The target is a SEC-C domain-containing protein from an Anaerolineae bacterium.

Target sequence: MMKISPNAPCPCGRGLKYKKCCGALHRGQPAVTPEDLMRSRYSAYALKNVAYIMKTTHPLSPHYQANPAAWEAQLKIFCDTTRFEKLNVLSTQKGSTPDEGYVTYRATMFQGTRDISSTERSLFRRLQGRWLYVEGK

Starting binder: NNLPRIFLFFIALYFALQRILIKLKRKALRKFLALEAKKKKKDDDGDEDDDEEDIDELQIIINKLEAIANYLFNKAMSYYDAYKKRQ

A model of the two together, with the target as the first chain:
């Protein structure tokens, strides 16, 4: 994980200090909403906090890997080769139950000079009281 | 500083298989979510047993491919570890 000053602006772009924003979730505070979880996962990618990304991935996710050593290695390569410039949350939508939600966002990202920015509508589900990432479109 | 070609071969196969697994897992998820939606509507026309069998069959394939992926990763790491010991 990259070191970040607790007083630095949170990578998620909400306008708060890291320690009072995604840093709290990285230290173990549960996300209250799907948007809070999505922002905390973005910050985890930007800070190379791979353990947090793995911990917050729903077992139903197509991205969930049974081999944690291989999964961790793959995520480290992605984080090491990607520059995370900006996050814009575009909308949120309730799912069909209180334990389901959607967040649409645009992440501005680069690998070297290659622009890999994307817009994704991500599905989140609550499992045993915790919001987890399921998949994006 | 020259990782063995055999390591690069197995790790490349592992990543290729992972891309296939993601597609299959996404298909399984979409079938599961569709089945949930049918059960939520309380429409019991008997088709749900066929859908559950389709999901089960797909999961068997996913499980087999995941075992192969684990073998490929472990094989690659065995060659990587042997290389590291000679450094």
């Amino acid at each position: 994980m990259m070191k970040i000053s607790p007083n630095a602006p949170c990578p998620c772009g909400r306008g708060l200090k890291y320690k009072k924003c995604c840093g709290a979730l990285h230290r173990g505070q549960p996300a209250v909403t799907p948007e809070d979880l999505m922002r905390s996962r973005y910050s985890a990618y930007a800070l190379k906090n791979v353990a947090y990304i793995m911990k917050t991935t729903h077992p139903l996710s197509p991205h969930y890997q049974a081999n944690p050593a291989a999964w961790e290695a793959q995520l480290k390569i992605f984080c090491d080769t990607t520059r995370f410039e900006k996050l814009n949350v575009l909308s949120t939508q309730k799912g069909s139950t209180p334990d389901e939600g959607y967040v649409t966002y645009r992440a501005t990202m680069f690998q070297g000079t290659r622009d890999i920015s994307s817009t994704e509508r991500s599905l989140f589900r609550r499992l045993q009281g915790r919001w987890l990432y399921v998949e994006g479109k | 500083n020259n990782l063995p070609r055999i390591f690069l071969f197995f790790i490349a196969l592992y990543f290729a298989l992972q891309r296939i697994l993601i597609k299959l897992k996404r298909k399984a998820l979409r079938k599961f979510l569709a089945l949930e939606a049918k059960k939520k509507k309380k429409d019991d026309d008997g088709d749900e047993d066929d859908d559950e069998e389709d999901i089960d069959e797909l999961q068997i394939i996913i499980n087999k491919l995941e075992a192969i992926a684990n073998y490929l990763f472990n094989k690659a790491m065995s060659y990587y570890d042997a290389y590291k010991k000679r450094q």

All structures and binding changes here are computed predictions, not measurements.

## Round 1: Q18M/K25R/F73L

On binder helix 1, Q18 grazes target Q65, while K25 rests against target P62 and hydrogen-bonds to the Y64 backbone. F73, on helix 2, covers target A69 and A70. The binder with Q18M/K25R/F73L is predicted to badly underperform the starting design. The model cannot place it reliably, so no contacts reveal which mutation is responsible.

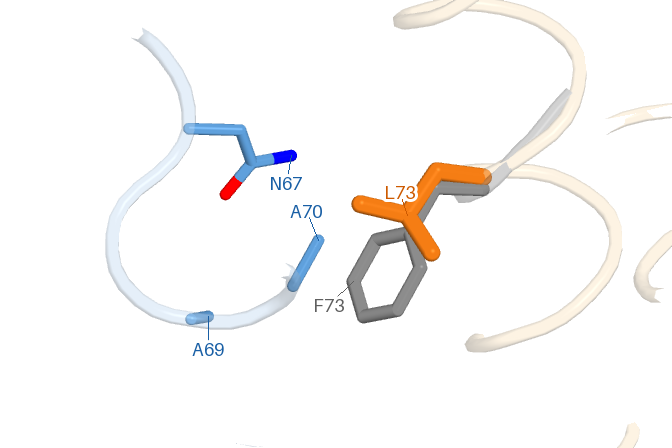
F73L overlaid on the earlier pose near target N67, A69 and A70, with the old side chain gray, the new one orange and target residues blue. The close-ups each come from a single predicted structure, whose polar contacts are dashed; a bond that most other predictions lack is treated as absent in the text.

## Round 2: K25M/N70T

K25M changes the lysine beside target P62 and Y64, and N70T replaces a helix 2 residue brushing target N67. From what the model says, the pair likely diminishes binding sharply. The pose is uncertain, but methionine cannot replicate lysine's side-chain hydrogen bond, which may matter.

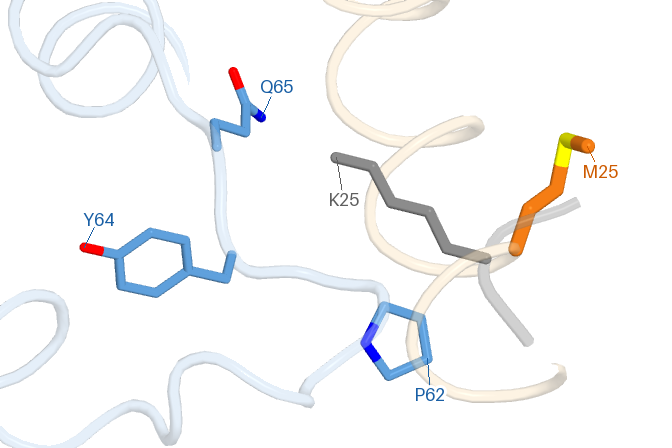
K25M overlaid on the earlier pose near target P62, Y64 and Q65.

## Round 3: K25W/R26F/E66Y

Besides K25, this changes R26, which contacts target P62 and forms a salt bridge with E135, and helix 2's E66, which skims target Y64, Q65 and A66. Following these mutations, the complex shows severely impaired predicted binding. No dependable pose emerges. Aromatic rings might suit a proline, but these add bulk and remove charged groups.

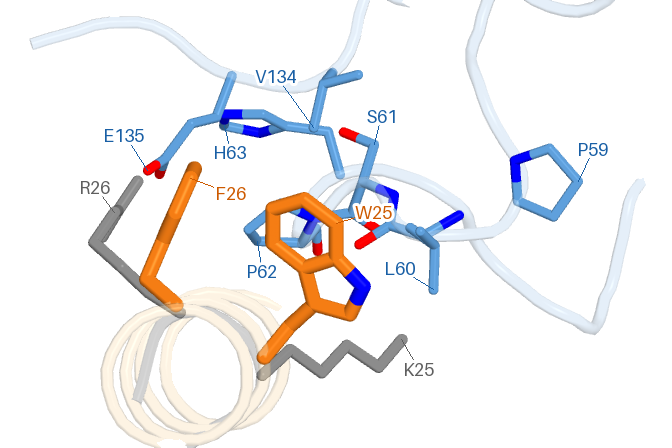
K25W/R26F overlaid on the earlier pose near target P59 through H63, V134 and E135.

## Round 4: L29S/R30Q/F73V

Binder L29 nestles against target P62, V134 and E135, R30 just reaches E135, and F73 lies over A69 and A70. If this variant is tested, it should come out far behind the starting design. Its placement is unresolved, though shrinking two hydrophobic side chains plausibly leaves too little surface to bury.

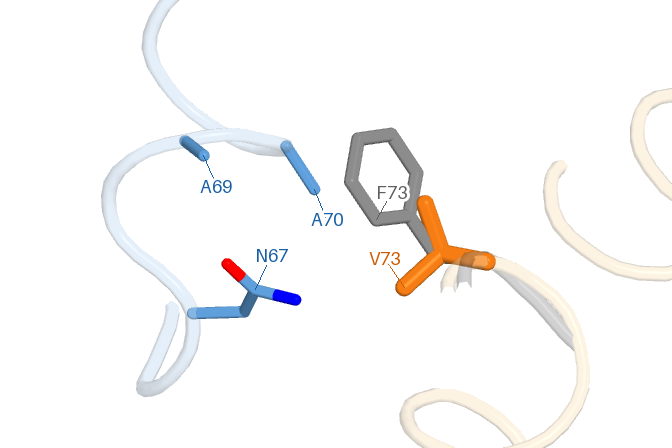
F73V overlaid on the earlier pose near target N67, A69 and A70.

## Round 5: I22A/R26Y/F32Q

On helix 1, I22 lightly contacts target P62 and H63, R26 pairs with target E135, and F32 grazes target L60 and R125. The binder with these mutations is expected to fall far short of the starting design. Without a trustworthy pose, I can only suggest that less nonpolar surface at 22 and 32, or the missing charge at 26, hurts.

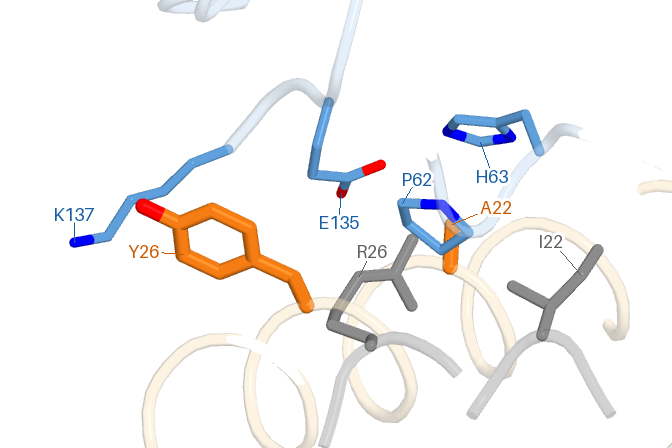
R26Y/I22A with target P62, H63, E135 and K137.

## Round 6: Q18M/I22F/F73W

The original residues sit by target Q65 (Q18), P62 and H63 (I22), and A69 and A70 (F73). According to the model, the combination likely weakens binding greatly. It yields no credible pose. Q18M is shared with round 1, but neither round isolates it.

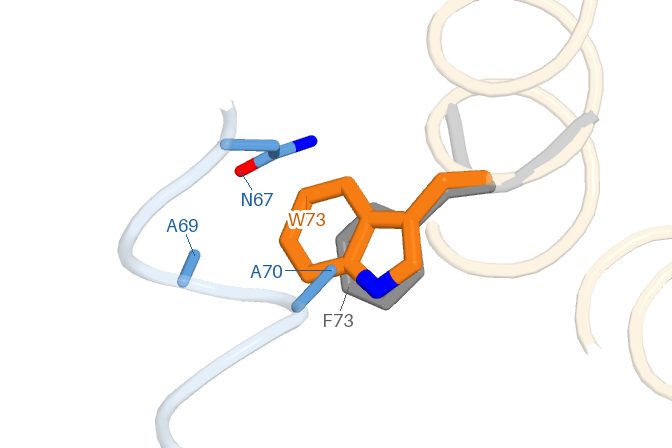
F73W overlaid on the earlier pose near target N67, A69 and A70.

## Round 7: F15W/R26E/R30M

Binder F15 leans on target Q74, while R26 and, more loosely, R30 meet target E135. Following these mutations, predicted binding is heavily impaired. The docking is uncertain, but removing both arginines and putting a glutamate near target E135 could turn attraction into repulsion.

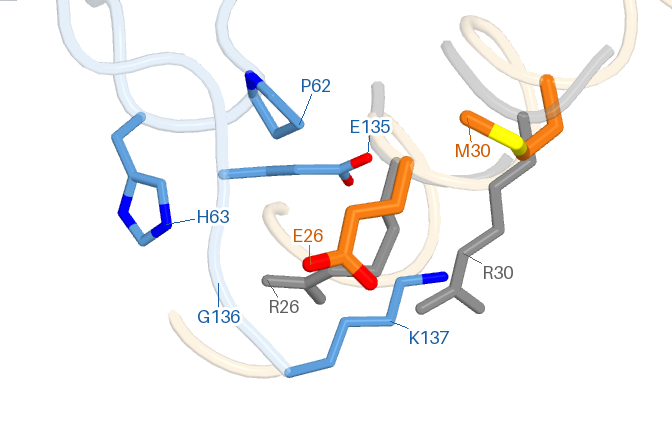
R26E/R30M with target P62, H63 and E135 through K137.

## Round 8: I22Y/K27E

Binder I22 only brushes target P62 and H63, and K27 makes no lasting contact. If tested, I22Y/K27E should come out ahead of the starting design, so it becomes the best design so far. Y22 now sits firmly against both target residues, while E27 stays off the interface. A ring lying against proline and histidine is the likelier explanation, although K27E could contribute indirectly. Phenylalanine here accompanied a loss in round 6, so an aromatic ring alone is no guarantee.

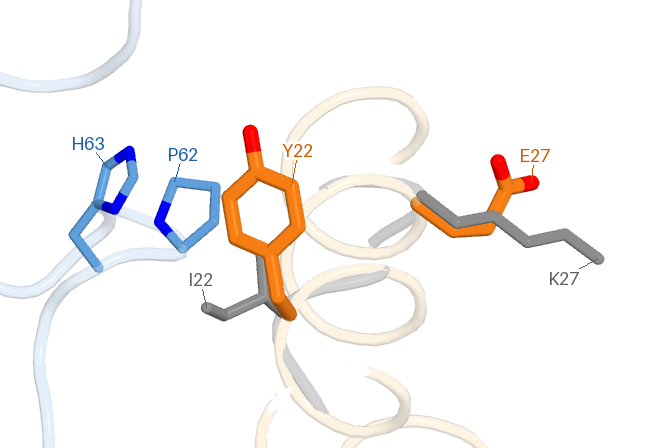
I22Y/K27E with target P62 and H63.

## Round 9: Q18M/E66A

Both binder residues lightly touch target Q65, and E66 also reaches Y64 and A66. The binder with Q18M/E66A is predicted to underperform the best design so far by a wide margin. M18 grazes target Q65 and Q74, and A66 loses contact. Binder Y14 switches its hydrogen bond from target Q65 to Q74 and leaves A70, so these peripheral residues may help position their neighbors.

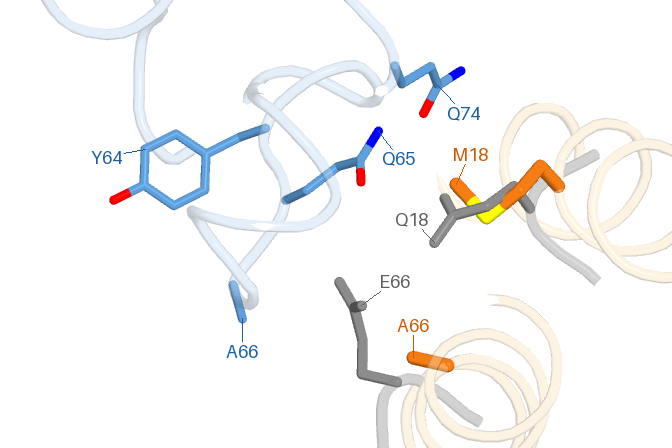
Q18M/E66A with target Y64, Q65, A66 and Q74.

## Round 10: L33P/K40G/E66D

These binder residues make only glancing contacts: L33 with target L123 and R125, K40 with S96 and T97, and E66 with Y64 through A66. The model says the trio likely diminishes binding drastically. There is no reliable pose. Proline and glycine both disfavor helices, so helix 1 itself may suffer.

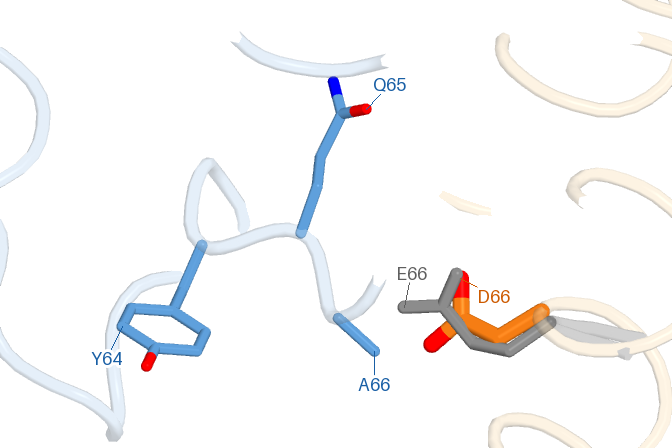
E66D overlaid on the earlier pose near target Y64, Q65 and A66.

## Round 11: K25I/N74T

Binder K25 holds the target's Y64 backbone and flanks P62, while N74 on helix 2 skims target N67. Following K25I/N74T, the complex shows much poorer predicted binding. The model settles on no clear arrangement. Isoleucine lacks lysine's reach and amino group, and both replacements are beta-branched, which helices tolerate less well.

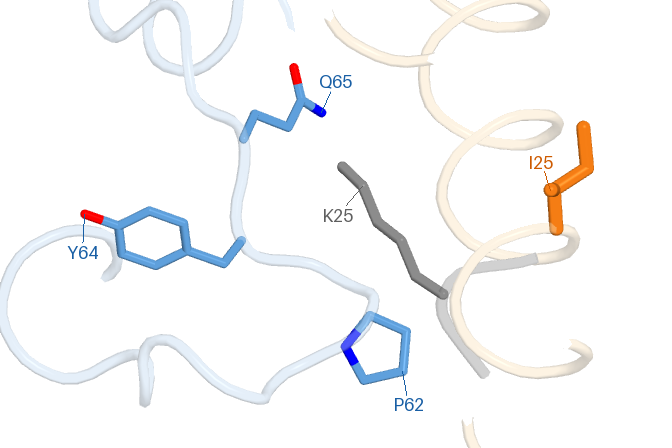
K25I overlaid on the earlier pose near target P62, Y64 and Q65.

## Round 12: R26K/F32Y/F73W

In the best design so far, R26 rests on target P62 without its earlier salt bridge, F32 sits against target L60, and F73 covers target A69 and A70. If tested, this variant should come out ahead, and all three mutations carry forward. K26 and Y32 keep the same partners, while W73 shifts to target A70 and A73.

Small alanines leave room for a broad ring, which may suit tryptophan, but the credit cannot be divided. F73W also appeared in round 6, so it evidently does not doom a design.

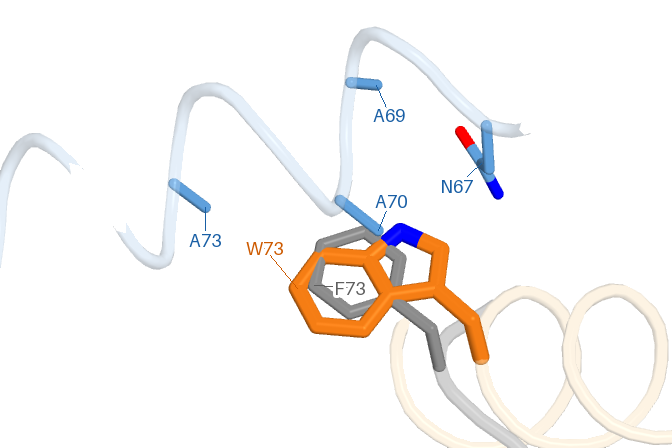
F73W with target N67, A69, A70 and A73.

## Round 13: Q18M/L29T

Binder Q18 grazes target Q65, and L29 fills the space by target P62, V134 and E135. The binder with Q18M/L29T is predicted to trail the best design so far badly. M18 lies closer against Q65, and T29 hydrogen-bonds to the target's L60 backbone but gives up leucine's packing. That is probably a poor trade, though Q18M again confounds the comparison.

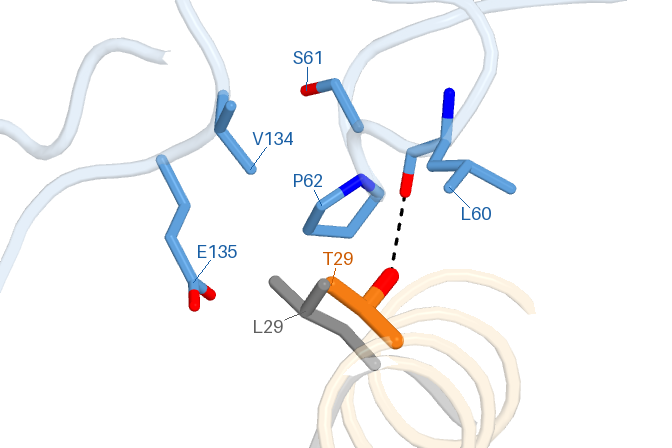
L29T with target L60, S61, P62, V134 and E135.

## Round 14: L29F/K40M

Binder L29 spans target P62, V134 and E135, and K40 by now hydrogen-bonds to target S96. From what the model says, L29F/K40M likely reduces binding substantially. F29 keeps V134 but exchanges P62 and E135 for L60 and L123, while M40 loses the hydrogen bond and just reaches target T97. Either change could be costly, and leucine's shape may matter as much as its hydrophobicity.

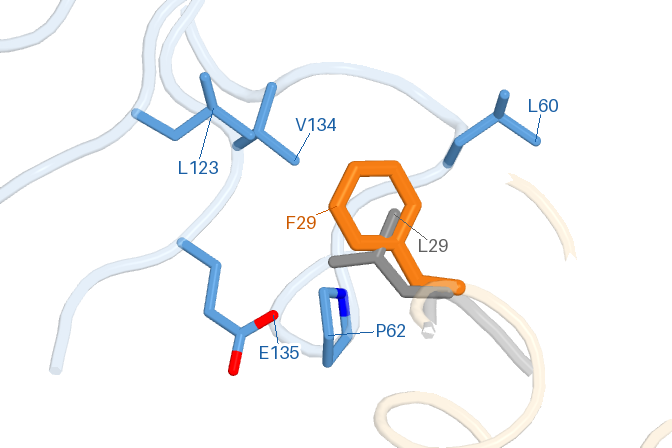
L29F with target L60, P62, L123, V134 and E135.

## Round 15: Y32W/E66D

Binder Y32 lies against target L60, and E66 brushes target Y64 and A66. Following Y32W/E66D, the complex shows impaired predicted binding. W32 makes only slight contact with L60, although D66 settles against target A66. The larger ring may fit poorly, or aspartate may weaken helix 2.

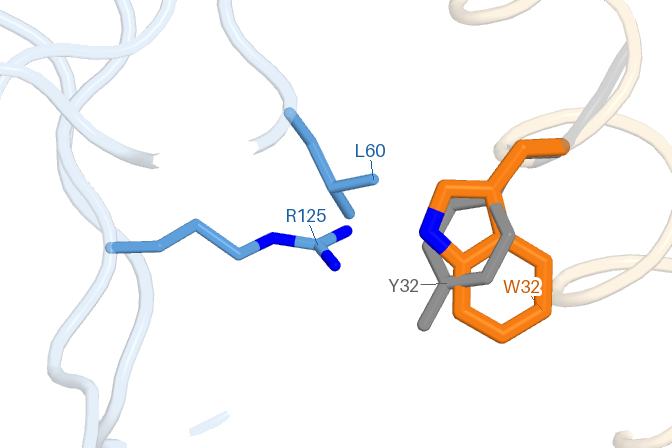
Y32W with target L60 and R125.

## Round 16: F15Y/L29Y/L33A

Binder F15 contacts target Q74, L29 meets target P62, V134 and E135, and L33 skims target L123 and R125. If tested, this variant should land behind the best design so far. Y15 loosens from Q74 and A33 loses contact, though binder E66 gains packing against target A66. Like phenylalanine, Y29 turns toward target L60 and L123 while keeping V134, again suggesting that a ring cannot fill leucine's spot beside P62.

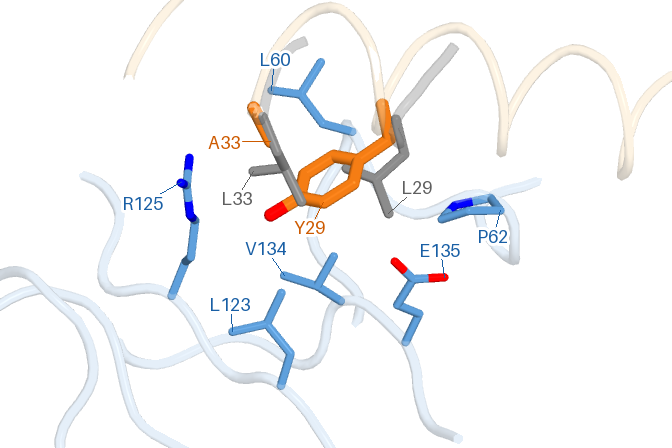
L29Y/L33A with target L60, P62, L123, R125, V134 and E135.

## Round 17: K25F/E36D

Binder K25 lies along target P62 and bonds to the Y64 backbone, while E36 forms a salt bridge with target R125. The binder with K25F/E36D is expected to greatly underperform the best design so far. No convincing pose results. Phenylalanine cannot donate that hydrogen bond, and the shorter aspartate may struggle to reach R125.

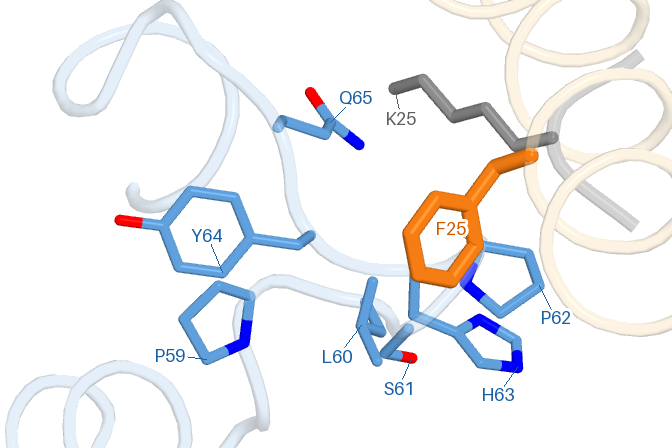
K25F overlaid on the earlier pose near target P59 through Q65.

## Round 18: F15I/K25R

Binder F15 rests on target Q74, and K25 engages target P62 and Y64. By the model's account, F15I/K25R likely diminishes binding severely. I15 loses contact, whereas R25 keeps both the P62 packing and the backbone hydrogen bond. That points toward the missing ring at 15, but K25R also featured in round 1, so retaining the bond may not be enough.

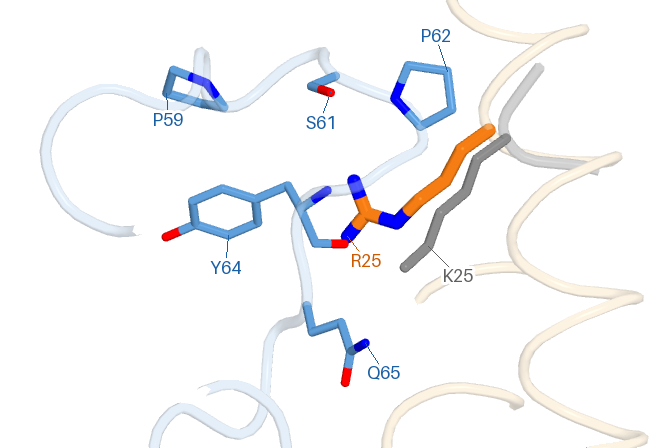
K25R with target P59, S61, P62, Y64 and Q65.

## Round 19: P4L/A28R

Neither P4 nor A28, both on binder helix 1, makes steady contact with the target. Following P4L/A28R, the complex shows improved predicted binding, and both mutations are kept. R28 lightly reaches target P59, L60 and S61, binder E66 closes against target A66, and L4 remains away from the interface. Arginine may extend coverage of the loop, or replacing proline may steady the helix. These modest contacts don't settle which.

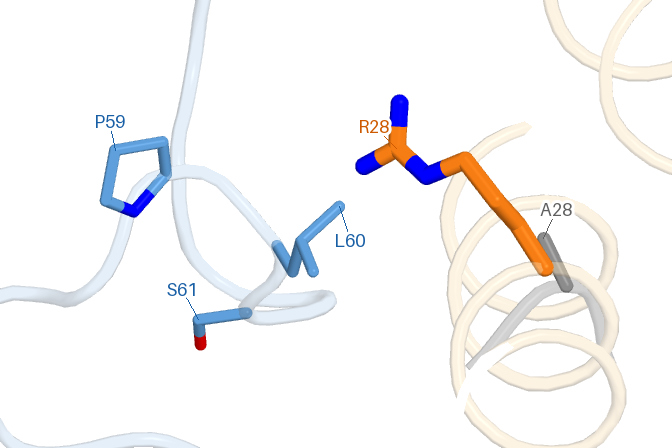
A28R with target P59, L60 and S61.

## What the predictions favor

The best design overall is the round 19 binder, carrying P4L/I22Y/R26K/K27E/A28R/F32Y/F73W. It has a confidently modelled interface and is predicted to bind far better than the start.

Final binder: NNLLRIFLFFIALYFALQRILYKLKKERLRKYLALEAKKKKKDDDGDEDDDEEDIDELQIIINKLEAIANYLWNKAMSYYDAYKKRQ

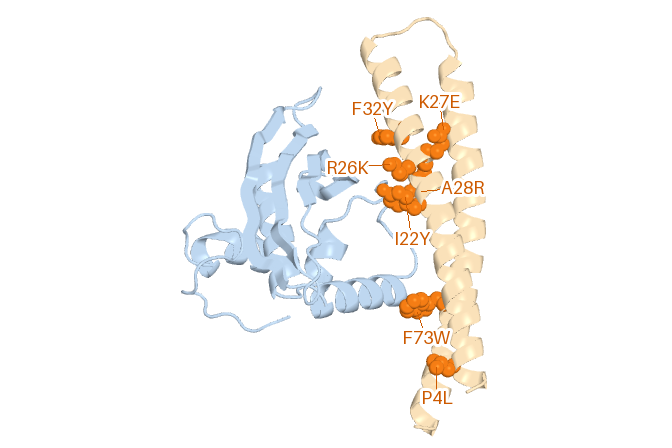
The final complex, with the target pale blue, the binder pale orange and side chains that differ from the start as orange spheres.

The predictions favor a helix that wraps the target's loop around P62, using binder Y22, K25, K26 and L29. That means a tyrosine against target P62 and H63, a lysine bonding to the Y64 backbone, a long positive side chain at 26, and a leucine linking P62 to V134 and E135. Further along, binder Y32 covers target L60, R28 reaches the loop's edge, and E36 supplies a negative charge for target R125.

On the other side, the model favors rings against the target's helix, with binder F15 on Q74 and W73 over A70 and A73. Binder Y14 hydrogen-bonds to target Q65 and Q74, N70 hydrogen-bonds to target N67, and E66 rests against target A66.

Every variant that replaces binder Q18, F15, K25, L29 or E66 has weaker predicted binding, so leave those alone at first. Be wary, too, of an acidic residue facing target E135, or proline and glycine within helix 1. Since every round combines mutations, these preferences are inferences from patterns rather than isolated effects.